Fitting a nanobody to the serine face of a carrier domain

One serine marks this site out: the residue where a carrier domain bears its phosphopantetheine arm, the flexible tether that holds the cargo. The target is the carrier domain of nonribosomal peptide synthetase 5 from Aspergillus fumigatus, and the binder is a nanobody. Every structure here is computed, and every verdict on binding is a prediction that rests on how a model rates the modelled interface; nothing is measured.

Target sequence: DLETDTQRVLAVIWADMLGRDLNQTPISPSDRFFELGGHSLLQIKVAQAISKRWNIRPLPLKQVIRHHSLQDLSLAIDELV
Starting nanobody: QVQLVESGGGLVQAGGSLRLSCAASERISNDYVMGWFRQAPGKEREFVAAIILSIGYTDYADSVKGRFTISRDNNKNTISLQMNSLKPEDTAVYYCAASKYRGGLLEEEDVDHWGQGTQVTVSS

Predicted complex (target, then binder):
Amino acid sequence: DLETDTQRVLAVIWADMLGRDLNQTPISPSDRFFELGGHSLLQIKVAQAISKRWNIRPLPLKQVIRHHSLQDLSLAIDELV
Amino acid sequence: QVQLVESGGGLVQAGGSLRLSCAASERISNDYVMGWFRQAPGKEREFVAAIILSIGYTDYADSVKGRFTISRDNNKNTISLQMNSLKPEDTAVYYCAASKYRGGLLEEEDVDHWGQGTQVTVSS
């Protein structure tokens, strides 16, 4: 179960990148992007979406790479806003 | 079987520069991360730098950031570590490492291939 607004928004971003329907296959806080089918080029797109959604500069690719789970990346985003 | 061979180590004065190279015996897939670790006598081996081959993203240990630059040659078989403004604290055996990329940086426990190491000695 998603626990924060940042997690909920990030889950939508991940679902869009992965072609996933959250109603059919929900994302949990402990899920890891690569375990759900992510790959390095999608990590760039995730970072771009995060940058646009939360107005984060510079592009937060480092955070996406260093924080593998939804919940860990959500915490990293919260530290930047 | 991939073998990694480091070169370019040696003795250099503090403030000087060295360039390390790591050649792979065969082409390394773009879905790998490659990088460098180092181990000083009596210390644990520590991360230095990594490059994610598919996207060219680089990252560095805080102790070397701004002084060291990791890069990949266009032929994709070699990575390099340009080491500038060297300090005696940089004295160590430097190891090339490669791992299949799993979404994060290069973790020592995940390394699939290690080089045998090249000595770097920085004199004051």
């Amino acid at each position: 179960d998603l626990e924060t607004d940042t997690q909920r928004v990030l889950a939508v971003i991940w679902a869009d990148m992965l072609g996933r329907d959250l109603n059919q296959t929900p994302i949990s806080p402990s899920d890891r992007f690569f375990e759900l089918g992510g790959h390095s080029l999608l990590q760039i797109k995730v970072a771009q979406a995060i940058s646009k959604r939360w107005n984060i500069r510079p592009l937060p690719l480092k955070q996406v790479i260093r924080h593998h789970s939804l919940q860990d990346l959500s915490l990293a985003i919260d530290e930047l806003v | 079987q991939v073998q990694l061979v480091e070169s370019g180590g040696g003795l250099v004065q503090a403030g000087g520069s060295l360039r390390l190279s790591c050649a792979a015996s065969e082409r390394i897939s773009n879905d790998y991360v490659m990088g460098w670790f180092r181990q000083a006598p009596g210390k644990e081996r520590e991360f230095v730098a990594a490059i994610i081959l598919s996207i060219g993203y680089t990252d560095y240990a805080d102790s070397v950031k701004g002084r060291f630059t990791i890069s990949r040659d266009n032929n994709k078989n070699t990575i390099s570590l340009q080491m500038n403004s060297l300090k005696p604290e940089d004295t160590a055996v430097y190891y090339c490492a490669a791992s299949k990329y799993r979404g994060g940086l290069l973790e020592e426990e995940d390394v699939d291939h290690w080089g045998q190491g090249t000595q770097v000695t920085v004199s004051s």

Numbers run sequentially along each chain, so the nanobody's do not follow an antibody scheme. The serine is target Ser40. Around it lie target Phe34, Leu41, Gln43 and Ile44, and further along is a second patch with Leu61, Lys62, Ile65, Arg66 and His68. The site therefore mixes greasy surface, polar groups and positive charge. In the starting model, the nanobody reaches it with CDR2 and CDR3. Binder Ile52 rests on target Ile65, while binder Lys65, in the framework, sits near target Lys62, a pairing of like charges. Each round below tests one substitution on the best design so far.

Problem: Binder residue 105 is in CDR3. Is the leucine 105 to glycine variant predicted to be a stronger or weaker binder than the best design so far?

Solution: Neither; it is predicted to be about on par, and the best design so far stays as it is. Leu105 lies against target Ile65 and Arg66, whereas Gly105 only grazes Ile65. Since removing the whole side chain costs so little, the leucine probably contributes little here.

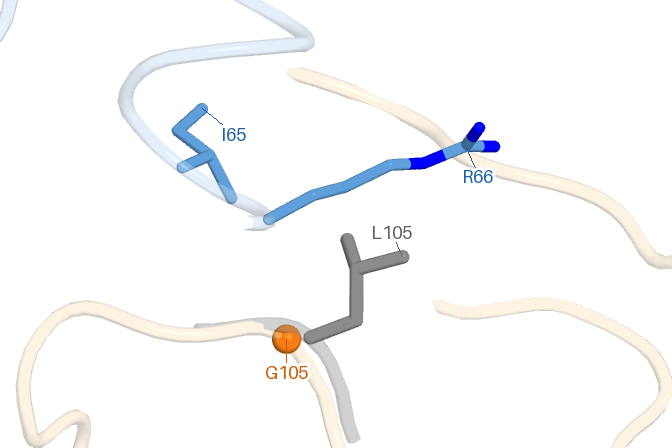
Leucine 105 to glycine in close-up, with the old side chain gray, the new one orange, and target Ile65 and Arg66 blue. These views use one predicted model apiece and draw its polar contacts as dashes; some don't hold up in repeat predictions, and the text doesn't count them.

Problem: Binder residue 101 is also in CDR3. Does tyrosine 101 to serine weaken predicted binding?

Solution: Yes, the prediction is weaker binding, and the substitution is dropped. Tyr101 packs against target Phe34, Ser40 and Gln43 and hydrogen-bonds to Gln43. With Ser101 the model settles on no trustworthy placement, so there are no new contacts to compare. A likely reason is that serine is too small to replace the tyrosine's broad ring.

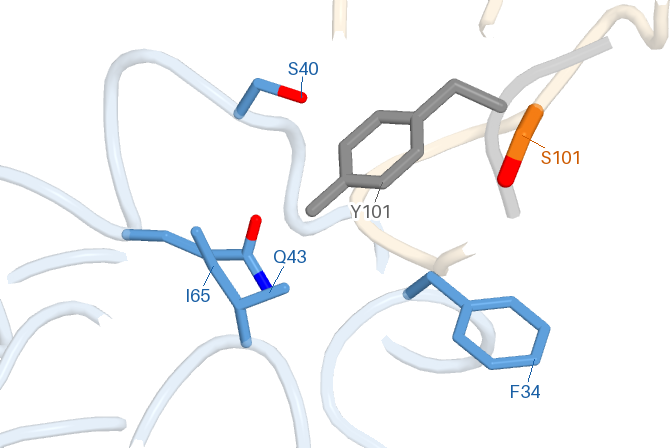
Tyrosine 101 to serine in close-up, with target Phe34, Ser40, Gln43 and Ile65.

Problem: Two positions along CDR3, glycine 103 to tryptophan: keep or toss, going by predicted binding?

Solution: Toss; binding is predicted to worsen. Gly103 has no side chain to offer, but its backbone hydrogen-bonds to target Gln43. The Trp103 variant has no reliable modelled pose. Tryptophan is the largest side chain of all, and its bulk may be hard to fit where glycine sits close to the target.

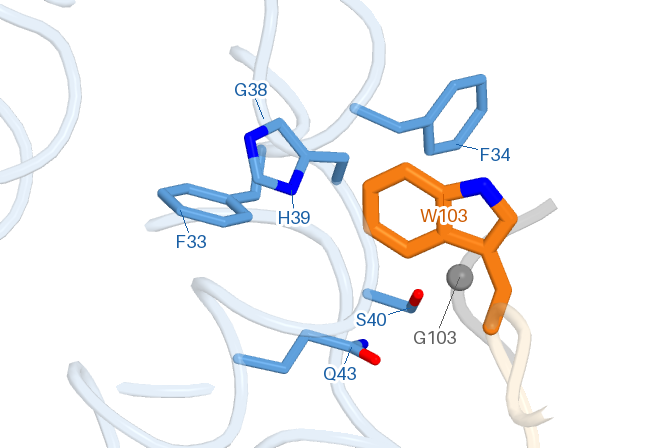
Glycine 103 to tryptophan in close-up, with target Phe33, Phe34, Gly38, His39, Ser40 and Gln43.

Problem: Binder residue 57 is in CDR2. With respect to the target, is the tyrosine 57 to lysine variant predicted to bind more tightly than the best design so far?

Solution: No; binding is predicted to be weaker, and the tyrosine stays. Tyr57 covers target Leu61, Lys62 and Ile65. The model gives Lys57 no dependable position. Lysine has no aromatic ring, so the probable loss is the flat surface that tyrosine lays over this largely greasy patch.

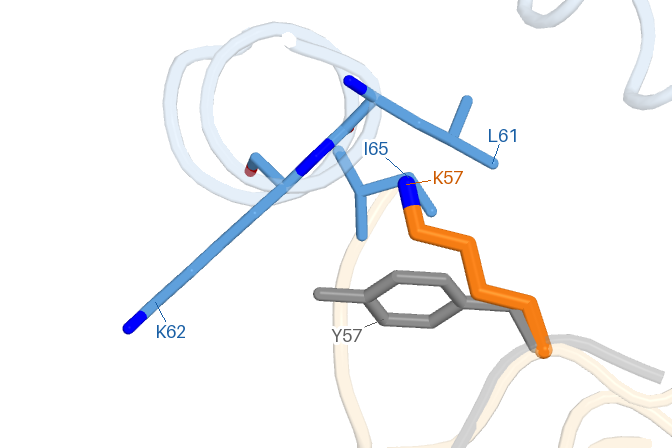
Tyrosine 57 to lysine in close-up, the variant laid onto the earlier design's pose, with target Leu61, Lys62 and Ile65.

Problem: Binder residue 55 is in CDR2 as well. Is the isoleucine 55 to phenylalanine variant predicted to be a stronger or weaker binder than the best design so far?

Solution: Weaker, by prediction, so isoleucine remains. Ile55 nestles against target Ser40 and Ile44. Phe55 is greasy too, yet the model cannot place the variant with confidence. Greasiness alone does not seem to be enough; the larger ring may simply be too big for the space.

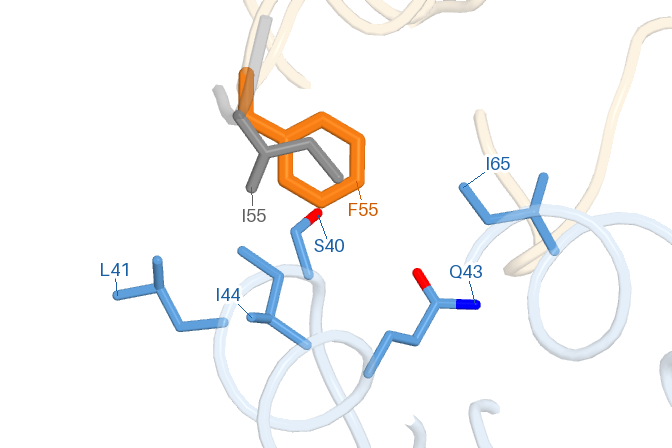
Isoleucine 55 to phenylalanine in close-up, with target Ser40, Leu41, Gln43, Ile44 and Ile65.

Problem: At the same position, does isoleucine 55 to leucine weaken predicted binding?

Solution: No, predicted binding looks unaffected, and the best design so far is unchanged. Leu55 keeps the contacts Ile55 makes with target Ser40 and Ile44, although binder Tyr57 loses its touch on target Leu61. Leucine and isoleucine are equally large and equally greasy, which probably explains why the swap is tolerated.

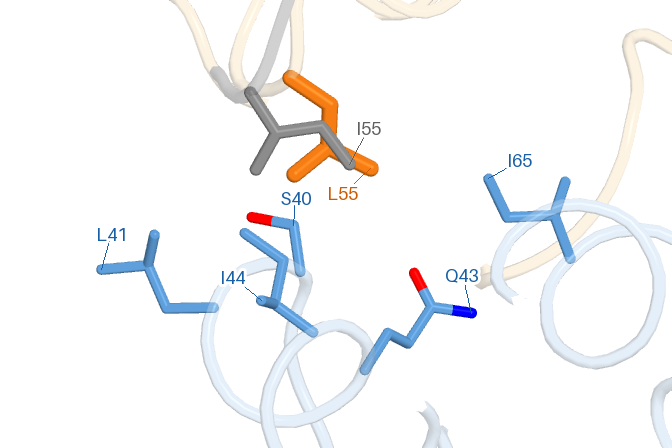
Isoleucine 55 to leucine in close-up, with target Ser40, Leu41, Gln43, Ile44 and Ile65.

Problem: Back in CDR3, glycine 104 to proline: keep or toss, going by predicted binding?

Solution: Keep; binding is predicted to improve, and Pro104 is carried forward. Gly104 only brushes target Ile65 and His68, while Pro104 sits firmly against His68. There is a cost, as the backbone hydrogen bond from neighbouring binder Gly103 to target Gln43 disappears. The added nonpolar surface on His68 may outweigh that loss.

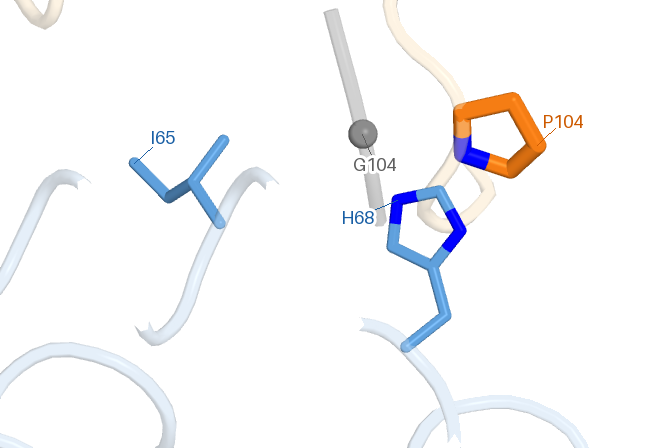
Glycine 104 to proline in close-up, with target Ile65 and His68.

Problem: With Pro104 in place, CDR2 is tested again. With respect to the target, is the tyrosine 57 to aspartate variant predicted to bind more tightly than the best design so far?

Solution: No; binding is predicted to be far weaker, and Tyr57 stays. The tyrosine packs on target Leu61, Lys62 and Ile65, and Asp57 leaves the model without a convincing pose. Aspartate's negative charge might be expected to suit nearby Lys62, yet the variant fails, as the positively charged lysine did. Both lack the ring, so lost packing is the explanation that fits the two results.

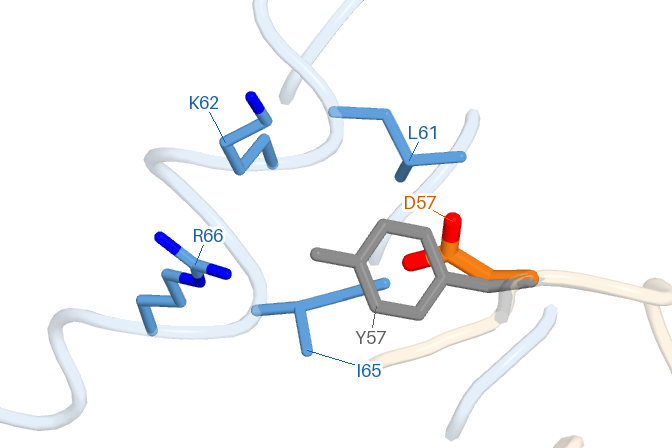
Tyrosine 57 to aspartate in close-up, the variant laid onto the earlier design's pose, with target Leu61, Lys62, Ile65 and Arg66.

Problem: Binder residue 102 is in CDR3, beside Tyr101. Is the arginine 102 to lysine variant predicted to be a stronger or weaker binder than the best design so far?

Solution: Neither; the two are predicted to be about level, and arginine is kept. Arg102 makes only glancing contact with target Phe34, and Lys102 does the same. The positive charge is also preserved, so little of consequence seems to change.

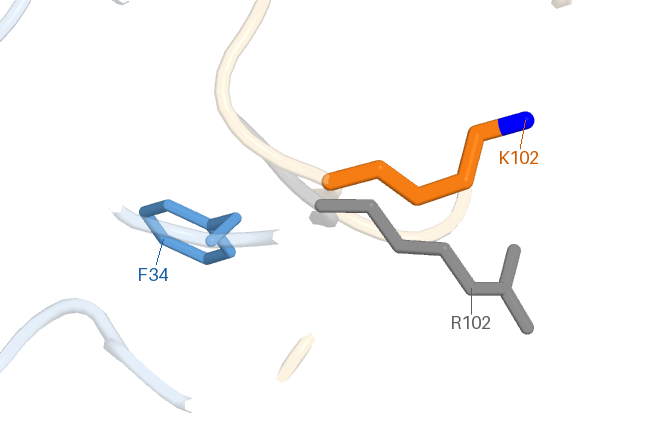
Arginine 102 to lysine in close-up, with target Phe34.

Problem: Does tyrosine 101 to asparagine weaken predicted binding?

Solution: Yes, and by a large margin in the prediction, so the tyrosine stays. In the best design so far, Tyr101 packs on target Phe34 and Ser40 and hydrogen-bonds to Gln43. No credible pose emerges for Asn101. Asparagine can still form hydrogen bonds, but it has no ring, which suggests that polarity by itself cannot hold this position.

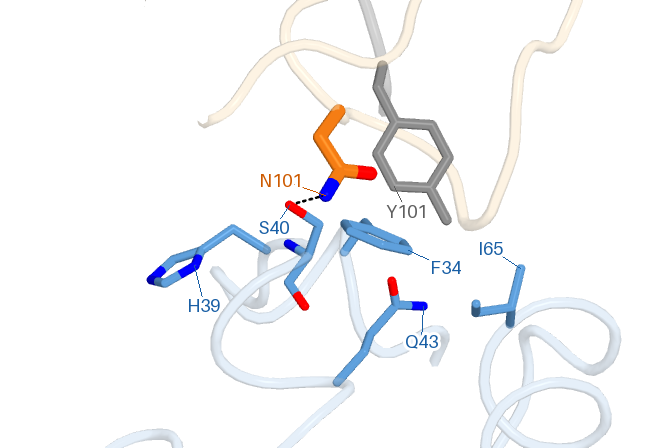
Tyrosine 101 to asparagine in close-up, with target Phe34, His39, Ser40, Gln43 and Ile65.

Problem: Tyrosine 101 to phenylalanine: keep or toss, going by predicted binding?

Solution: Toss; binding is predicted to worsen greatly. Tyr101 has the same contacts as in the previous round, with target Phe34, Ser40 and Gln43. Phe101 keeps the ring and loses only the hydroxyl, yet the model finds no secure placement for it. The hydroxyl, and with it the hydrogen bond to Gln43, therefore appears to matter as well as the ring.

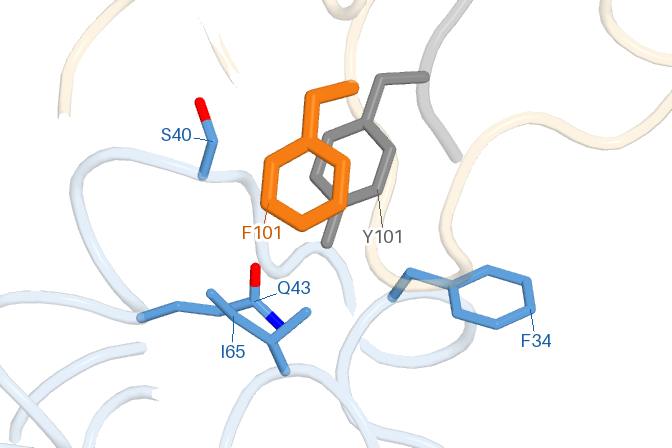
Tyrosine 101 to phenylalanine in close-up, with target Phe34, Ser40, Gln43 and Ile65.

Problem: Binder residue 54 is in CDR2, facing the target's distinctive serine. With respect to the target, is the serine 54 to glutamate variant predicted to bind more tightly than the best design so far?

Solution: Yes, tighter binding is predicted, and Glu54 joins Pro104 in the best design so far. Ser54 hydrogen-bonds to target Ser40. Glu54 keeps that bond and also packs on target Leu41. The longer side chain probably helps by covering more of the surface without giving up the polar contact.

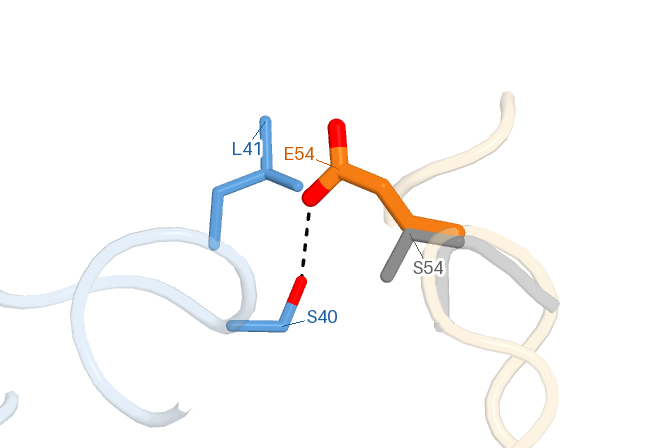
Serine 54 to glutamate in close-up, with target Ser40 and Leu41.

Problem: Binder residue 59 is at the far end of the CDR2 contacts. Is the aspartate 59 to glutamate variant predicted to be a stronger or weaker binder than the best design so far?

Solution: Stronger, by prediction, and Glu59 is carried forward. Both Asp59 and Glu59 form a salt bridge with target Arg66, so the contacts themselves do not explain the gain. Glutamate is slightly longer with the same charge, and that extra reach may suit the arginine better, though this is only a guess.

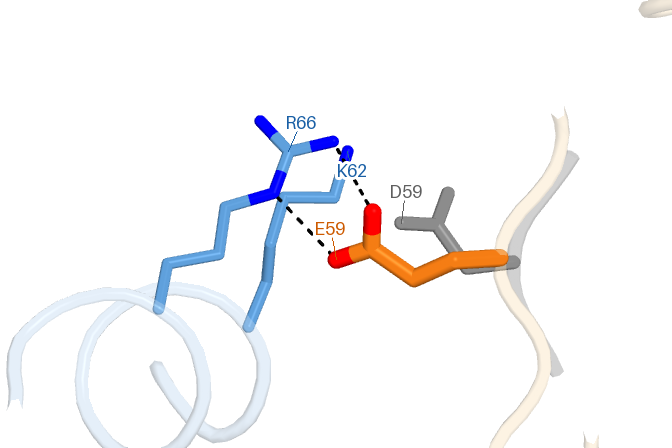
Aspartate 59 to glutamate in close-up, with target Lys62 and Arg66.

Problem: The same position is now tested without a charge. Does glutamate 59 to serine weaken predicted binding?

Solution: Yes, the predicted loss is large, and Glu59 stays. Glu59 forms a salt bridge with target Arg66. Serine is uncharged and cannot form one, and the model offers no believable pose for the variant. Losing the negative charge opposite a positive one is the likely reason.

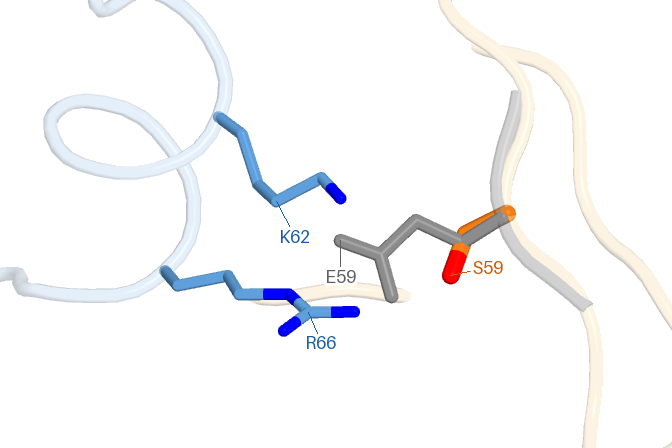
Glutamate 59 to serine in close-up, the variant laid onto the earlier design's pose, with target Lys62 and Arg66.

Problem: Tyrosine 101 to phenylalanine returns, this time with Pro104, Glu54 and Glu59 all present. Keep or toss, going by predicted binding?

Solution: Toss; binding is again predicted to be far worse. Tyr101 now packs on target Phe34, Ser40 and Gln43 and hydrogen-bonds to Gln43. Phe101 once more has no pose the model can stand behind. The improved surroundings do not make up for the missing hydroxyl, which supports the earlier inference that it matters.

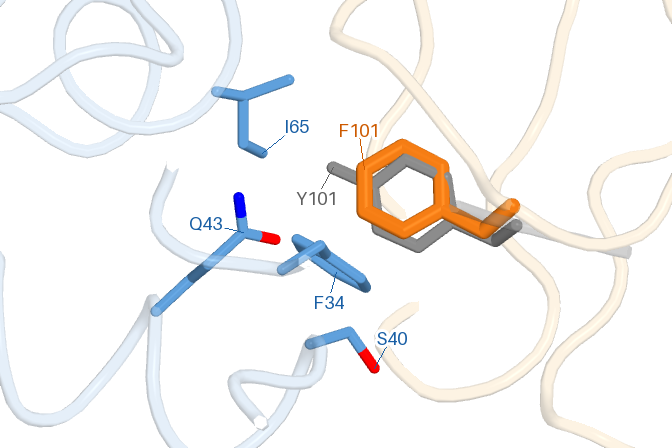
Tyrosine 101 to phenylalanine in close-up, the variant laid onto the earlier design's pose, with target Phe34, Ser40, Gln43 and Ile65.

Problem: With respect to the target, is the tyrosine 101 to histidine variant predicted to bind more tightly than the best design so far?

Solution: No; binding is predicted to be much weaker, and Tyr101 remains. Its packing on target Phe34, Ser40 and Gln43 and its hydrogen bond to Gln43 have no confirmed replacement, because His101 cannot be placed reliably. Histidine is both aromatic and polar, but its ring is smaller and has no hydroxyl, so it is probably a poor stand-in for tyrosine.

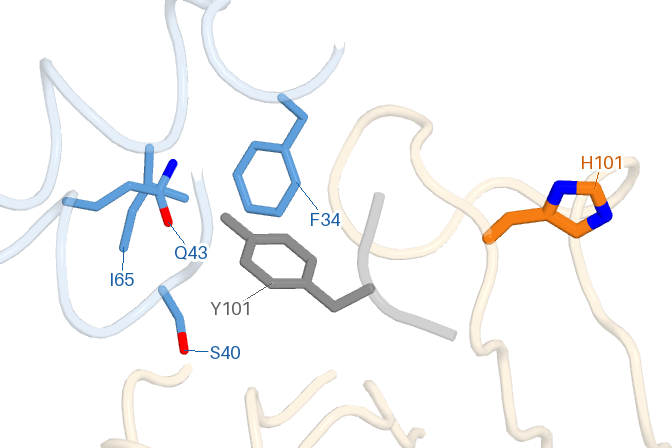
Tyrosine 101 to histidine in close-up, the variant laid onto the earlier design's pose, with target Phe34, Ser40, Gln43 and Ile65.

Problem: Is the proline 104 to threonine variant predicted to be a stronger or weaker binder than the best design so far?

Solution: Weaker, and by a wide margin in the prediction, so Pro104 stays. Proline packs on target His68, while Thr104 merely skims Arg32 and His68. Threonine is more polar, and it seems unable to replace proline's nonpolar contact with the histidine.

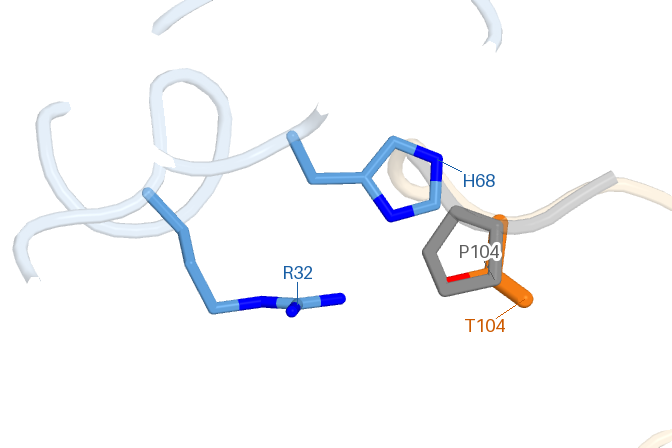
Proline 104 to threonine in close-up, with target Arg32 and His68.

The overall best is therefore the design carrying glycine 104 to proline, serine 54 to glutamate and aspartate 59 to glutamate. It is predicted to bind far better than the starting nanobody, though the model is only moderately confident in its interface.

Final nanobody: QVQLVESGGGLVQAGGSLRLSCAASERISNDYVMGWFRQAPGKEREFVAAIILEIGYTEYADSVKGRFTISRDNNKNTISLQMNSLKPEDTAVYYCAASKYRGPLLEEEDVDHWGQGTQVTVSS

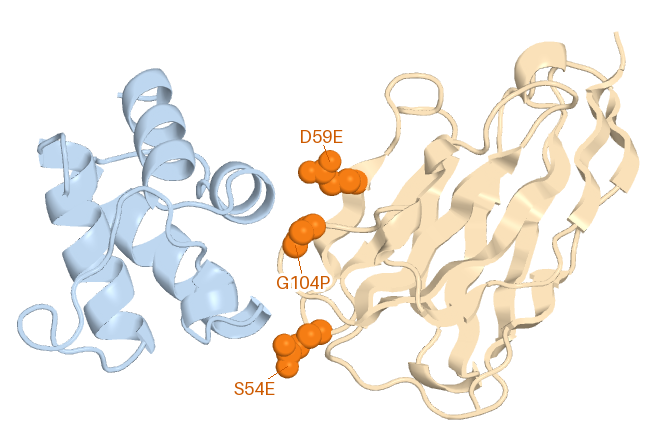
The whole final complex, with the target pale blue, the binder pale orange, and the side chains that differ from the start shown as orange spheres.

In this final model, the backbone of binder Gly103 hydrogen-bonds to target His68, and binder Ile55 touches target Leu41 as well as Ser40 and Ile44.

What does this target want from a binder? The predictions favor a tyrosine at binder position 101, set among target Phe34, Ser40 and Gln43. Serine, asparagine, phenylalanine and histidine all fall short there, which points to a need for the large ring and the hydroxyl together. At position 57 they favor tyrosine over either charged side chain tried, to cover Leu61, Lys62 and Ile65. At position 55 a medium-sized greasy residue suits the surface by Ser40 and Ile44: isoleucine and leucine are about equal, and phenylalanine is worse.

Position 59 calls for a negative charge to meet Arg66, with glutamate predicted to be better than aspartate for reasons the contacts leave open. At position 54, glutamate is favored for combining a hydrogen bond to Ser40 with cover over Leu41. Position 104 favors proline against His68, ahead of both glycine and threonine. Position 103 is best left as glycine rather than tryptophan, the only alternative tried. Positions 102 and 105 look more forgiving, at least to the single change tested at each. What to avoid, then, is trading away the tyrosines, removing the charge opposite Arg66, or forcing bulk in at positions 55 and 103. Binder Lys65 still sits near positive charge on the target, now Arg66, and no round tests whether changing it would help.